Mutational analysis of a minibinder designed against lachrymatory-factor synthase

The target was a flowering-plant lachrymatory-factor synthase, the enzyme best known for making the tear-inducing compound of onions. The site comprised one face of a helix, together with neighbouring loops and strands. All effects on binding, like the structures themselves, were computed rather than measured.

Target sequence: MAEETQFKWEGKATAELKSTKPDQVWPFLEDFCSLHKWMPSLDTCYQVEGVKGQPGLIRYCSSTAASPDNPDQTTVNWVKEKLLTIDPINHCFSYEVLDNNMGFNSYVTTFKVIPINGGGCLIQWSFVCDPVQGWRYEDLASYIDSSLQFMAKKMEETLQHAI

Starting binder sequence: LLFLEYEPADDEEAVQDQLEIGRKHALRKAKKLGFSEKEAQELVDFYQEIIRRLAPPARARVAATGGGPEVEARRARSRARRARRRAQ

The starting binder had 88 residues, forming an N-terminal loop and three helices. Its second helix lay along the target helix, with binder F46, I50 and R53 meeting the stretch from target S142 to F150. On the first helix, binder K29 formed a salt bridge with target D43, while binder L1 and F3 rested against target Y143. Each step mutated the best design so far, termed the incumbent. All mutations refer to the binder.

Step 1 combined F3E, E49L and A83E, and predicted recognition of the target was far poorer than in the incumbent. F3 had offered an aromatic ring to target Y143, E49 had hydrogen-bonded to target S146, and A83 had no lasting partner. Leucine cannot form that hydrogen bond, but the variant could not be placed reliably, leaving the cause open.

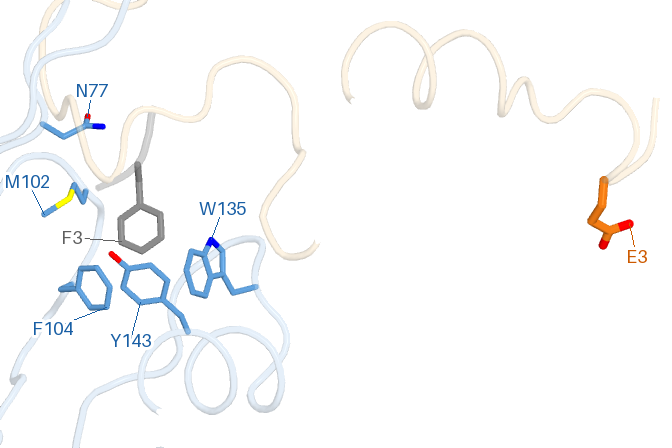
F3E near target Y143 and M102, overlaid on the earlier pose, with the old side chain gray, the new one orange and target residues blue. Dashes in these pictures mark polar contacts in a single prediction; the text follows the consensus of the predictions, so the two can differ.

Following L1V, Y6R and E49L in step 2, modelled binding was greatly reduced. The binder shifted, and the shorter V1 only grazed target M102 and Y143, against which leucine had rested. L49 lost the hydrogen bond to target S146, R6 brushed target W135, and binder Y47 left target S41. Loosening of both the terminus and the second helix may have contributed.

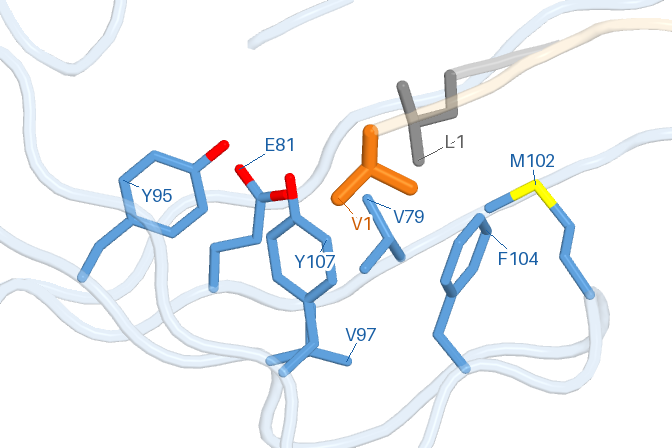
L1V near target M102, F104 and Y107.

The F3E, I50L, G67K variant of step 3 was predicted to be a much weaker binder than the incumbent, and its position was uncertain. I50 had fitted against target Y143 and S146, whereas loop residue G67 had no regular contact. Leucine branches differently from isoleucine, and replacing glycine can strain a turn, but neither effect was isolated.

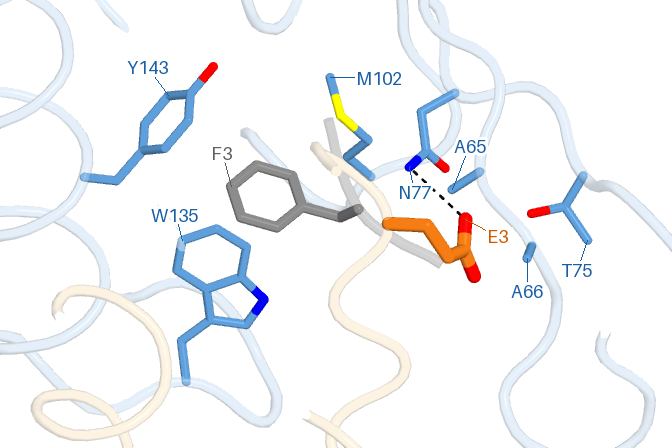
F3E near target N77, W135 and Y143.

In the E39W, A83M, R86I variant of step 4, computed recognition was about equal to the incumbent's. E39 had scarcely reached target K154, while the large W39 lay against target F150, K153 and K154 and hydrogen-bonded to E157. Positions 83 and 86 stayed out of the interface. However, the binder moved, separating its F46 from target F150 and its Y47 from target S41, so gains and losses may have cancelled. The incumbent was retained.

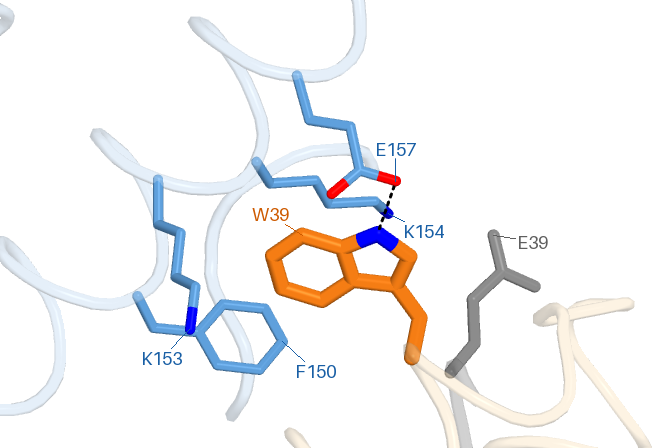
E39W beside target F150, K153, K154 and E157.

Following F3E, E5N and R79A in step 5, predicted binding was essentially unaltered, and the mutations were not kept. E3 replaced the ring's contact with hydrogen bonds to target S41 and Y143. N5 hydrogen-bonded to target T75 and N77, where glutamate had merely brushed P68, and position 79 remained unengaged. F3E was thus tolerable in this setting, which suggested that its companions had mattered in steps 1 and 3.

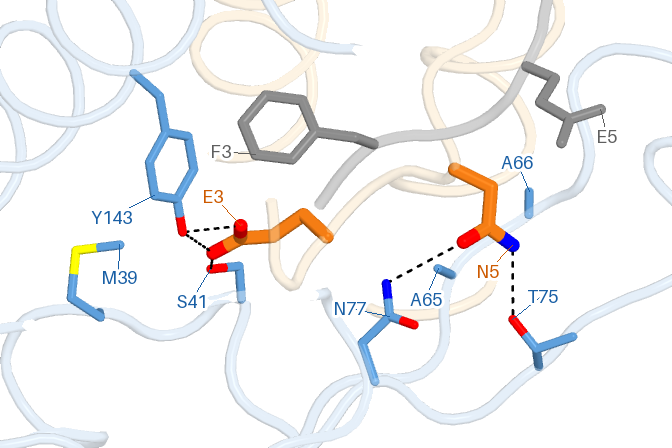
F3E and E5N near target S41, T75, N77 and Y143, with the old binder overlaid on the new pose.

Step 6 introduced Y6E, K29R, E42L and Q88Y, giving a much weaker predicted binder with no dependable placement. K29 had linked target S41, D43 and S63, and arginine, although still positive, may not fit a polar site arranged around a compact amine. E42 had lain against target F150, close to the like charge of E157. Y6 and Q88 had no steady partners.

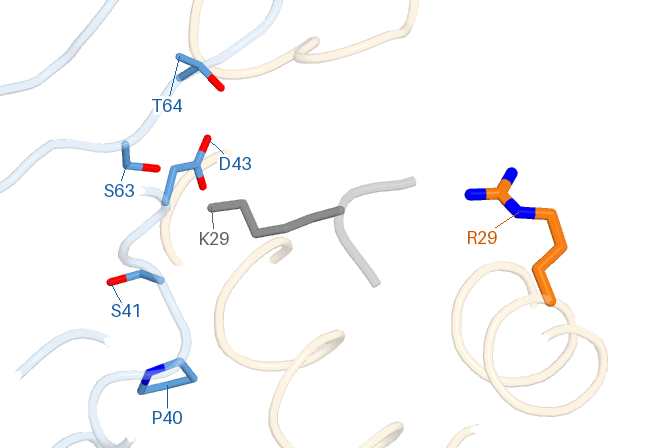
K29R near target S41, D43 and S63, overlaid on the earlier pose.

In the E42I, L43W, F46H, R82K variant of step 7, modelled recognition was far poorer, and the complex was ill defined. L43 had contacted target P40, F46 had spanned target P40, S146, S147 and F150, and E42 had flanked F150. A bulky tryptophan and a more polar histidine plausibly disrupted this largely nonpolar fit. R82 had been only marginally near target D69.

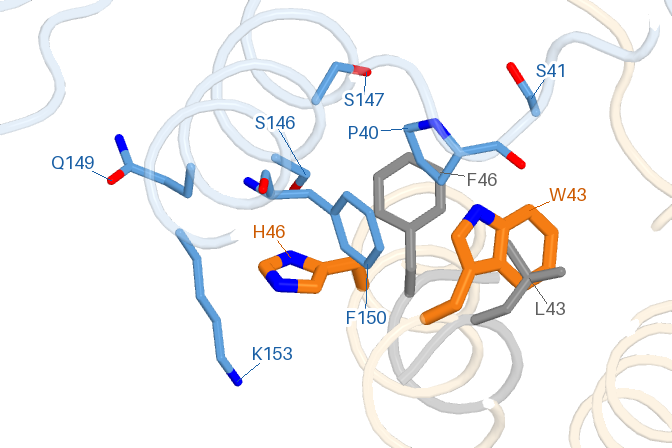
L43W and F46H near target P40, S146 and F150, overlaid on the earlier pose.

Following E49Q, A58S and T65R in step 8, predicted binding fell sharply. Q49 preserved the hydrogen bond to target S146, S58 added one to target R136, and position 65 stayed clear. Binder Y47 lost target S41, but that had also happened without penalty in step 4. The contacts did not explain the decline.

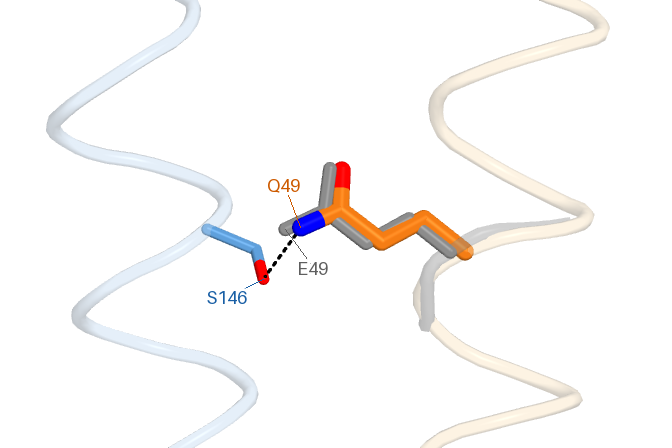
E49Q beside target S146.

The F3I, L4I, R79W variant of step 9 was computed to bind much more weakly than the incumbent. The binder shifted, and I3 lay against target F104 and W135 instead of Y143. Position 4 remained peripheral, near target N77, and position 79 still had no partner. Two consecutive beta-branched residues may have redirected the terminal loop.

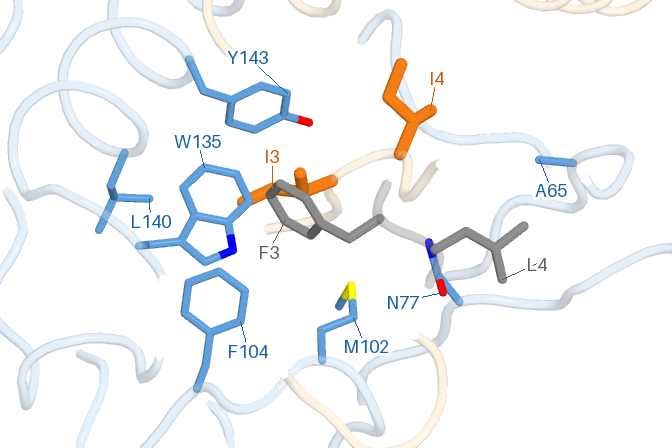
F3I and L4I near target N77, F104, W135 and Y143.

In the R28L, L43S, E49N variant of step 10, predicted recognition was far poorer. L28 found target A66, where arginine had made no stable contact. However, the small, polar S43 no longer reached target P40, and the shorter N49 lost the hydrogen bond to target S146. The binder shifted and its R53 left target S142, suggesting a less securely seated second helix.

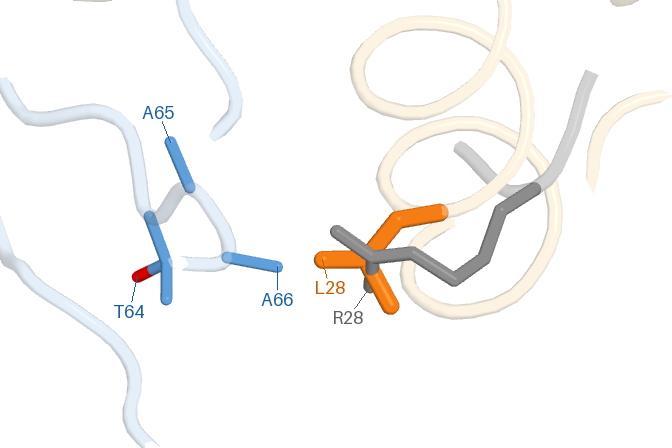
R28L beside target T64, A65 and A66.

Following R28L, K29S, L54H and R79Y in step 11, modelled binding was greatly reduced, and no trustworthy arrangement emerged. Serine lacks the reach and charge with which K29 had engaged target D43, a plausible source of the loss. L54 had rested against target D139, while R28 and R79 had no consistent contacts.

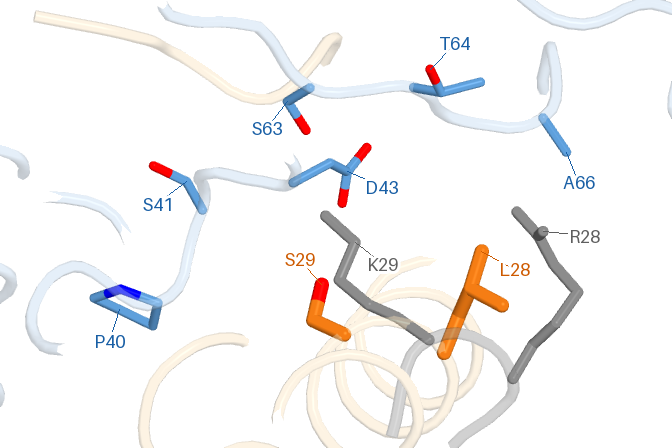
K29S and R28L near target S41, D43 and A66, overlaid on the earlier pose.

The E5N, L33K, P57L, R82M variant of step 12 was predicted to be a stronger binder and became the incumbent. N5 hydrogen-bonded to target T75. Positions 33 and 57 both joined the interface. K33 hydrogen-bonded to the backbone of target P40 and L42, whose carbonyls suit a lysine amine. L57 lay against target E138 and made a backbone hydrogen bond to R136, and binder R61 also reached that arginine despite their like charge. M82 had no partner. E5N had brought no net gain in step 5, making K33 and L57 plausible contributors, although neither was tested alone.

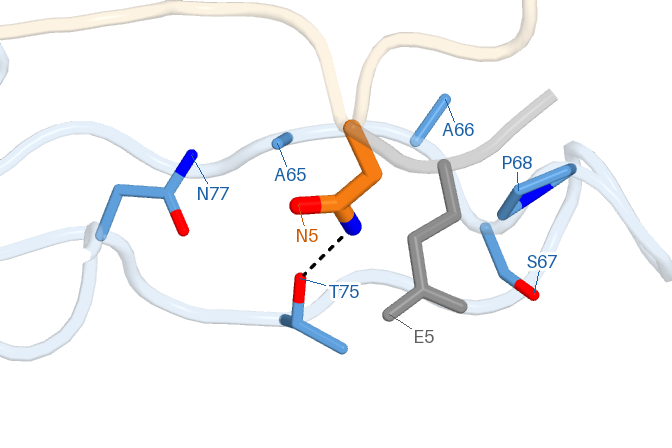
E5N near target P68, T75 and N77, with the old binder overlaid on the new pose.

In the F3E, N5E, F35L, R59Q variant of step 13, computed recognition roughly matched that of the new incumbent, which was retained. F3 had been only loosely engaged, and E3 again hydrogen-bonded to target S41 and Y143. The restored E5 kept the bond to target T75 and lay along target A65 to P68, so that bond did not require asparagine. The smaller L35 largely withdrew from target P40, and position 59 remained free.

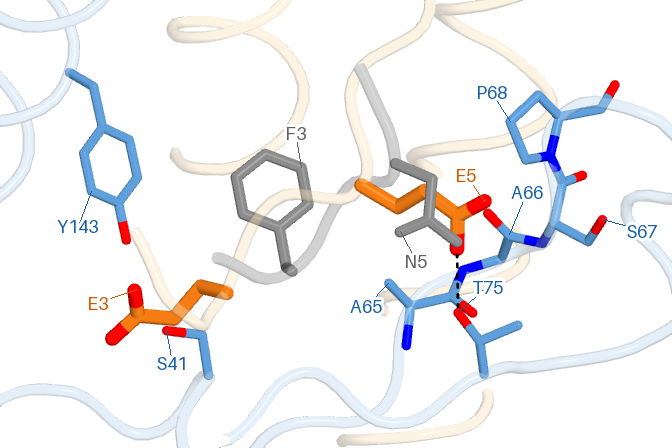
F3E and N5E near target S41, A66, T75 and Y143.

Following L2N, K29E, E49K and R53H in step 14, predicted binding dropped steeply and the binder's location became uncertain. K29E put a negative charge where lysine had paired with target D43, and R53H removed the long cation that had paired with target D145. E49K reversed the charge beside target S146, while L2N made a contact with target M102 polar. Any of these could have been costly.

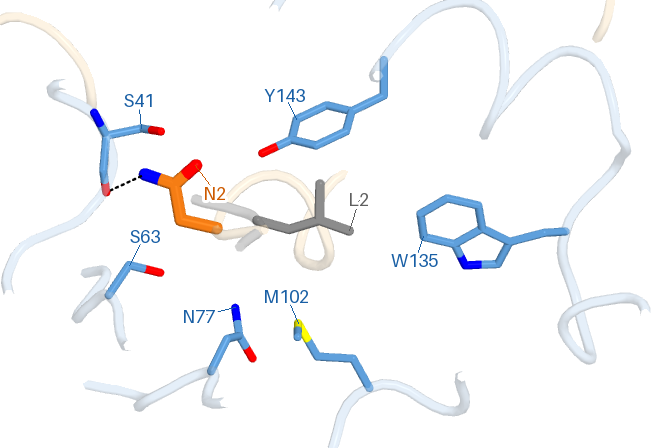
L2N near target N77, M102 and Y143.

The L1W, L2N, F46N, Y47Q variant of step 15 was modelled as a much weaker binder, without a well-defined complex. Polar amides replaced the rings of F46, which had covered target S146, S147 and F150, and Y47, which had met target S41. The terminal leucines had contacted target Y143 and M102. Loss of nonpolar surface in both regions was a likely explanation.

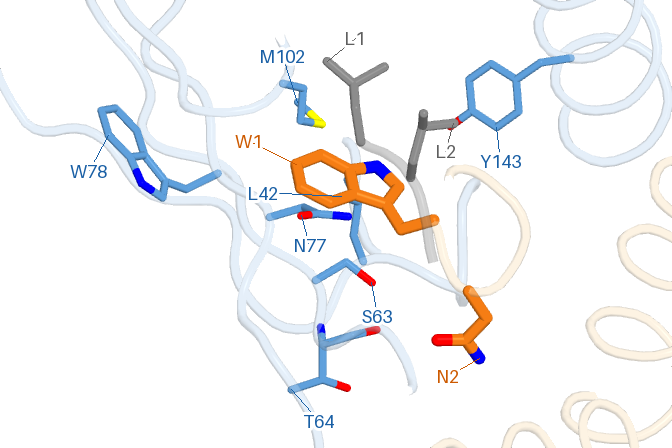
L1W and L2N near target N77, M102 and Y143, overlaid on the earlier pose.

In the L1M, K32R, R81G variant of step 16, predicted recognition was improved, and this design became the incumbent. K32 had lacked a steady partner, whereas R32 formed a salt bridge with target D43 and a hydrogen bond to T64, consistent with arginine's longer reach. M1 made a backbone hydrogen bond to target Y143, where leucine had simply rested. Binder L4 and N5 engaged target A66, and N5 added a bond to target N77. G81 gave up arginine's contacts with target P68 and most of its contact with D69. The individual contributions were not separated.

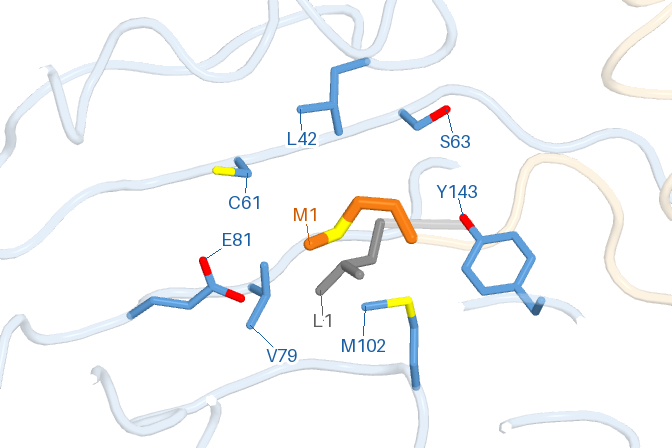
L1M near target L42, M102 and Y143.

Following F3W, R32K, F35P and F46R in step 17, computed binding was greatly reduced, and the variant could not be positioned with confidence. F3W enlarged the ring beside target Y143, R32K removed the arginine paired with target D43, and F35P replaced a ring that had contacted target P40. F46R placed a charge against target F150. Since earlier incumbents had carried K32, that reversion alone seemed unlikely to explain so large a loss.

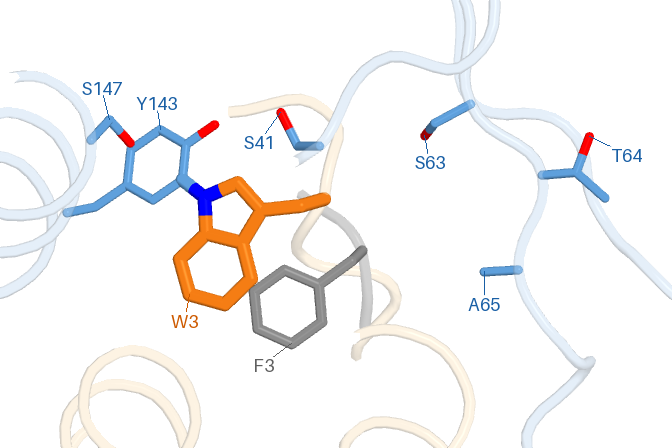
F3W near target S41, A65 and Y143.

The best design overall was that of step 16. It carried L1M, E5N, K32R, L33K, P57L, R81G and R82M, had a confidently modelled interface, and was predicted to bind better than the starting design.

Final binder sequence: MLFLNYEPADDEEAVQDQLEIGRKHALRKAKRKGFSEKEAQELVDFYQEIIRRLAPLARARVAATGGGPEVEARRARSRAGMARRRAQ

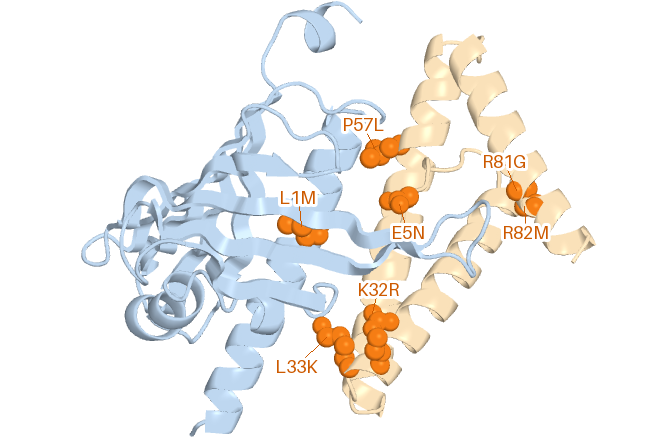
The final complex, with the target pale blue, the binder pale orange and side chains that differ from the start shown as orange spheres.

The predictions favored long, positive side chains around the target's P40 to D43 loop, with binder K29 and R32 pairing with target D43 and binder K33 bonding to the loop backbone. Along the target helix, they favored nonpolar binder residues, namely F46 at target F150, I50 at target Y143 and L57 at target E138, with L43 against the adjacent target P40. Beside these, binder E49 bonded to target S146 and binder R53 paired with target D145. The binder's N-terminal loop was best modelled as hydrogen-bonding to target A66, T75, N77 and Y143, and it tolerated glutamate at positions 3 and 5.

Every variant that altered binder position 29, 43, 46 or 49 was predicted to be much worse, even with the conservative K29R or E49Q, although these mutations always had companions. The predictions therefore argued against changing those residues, particularly by removing the charge at 29 or making 43 or 46 polar, and favored adding contacts around an intact core.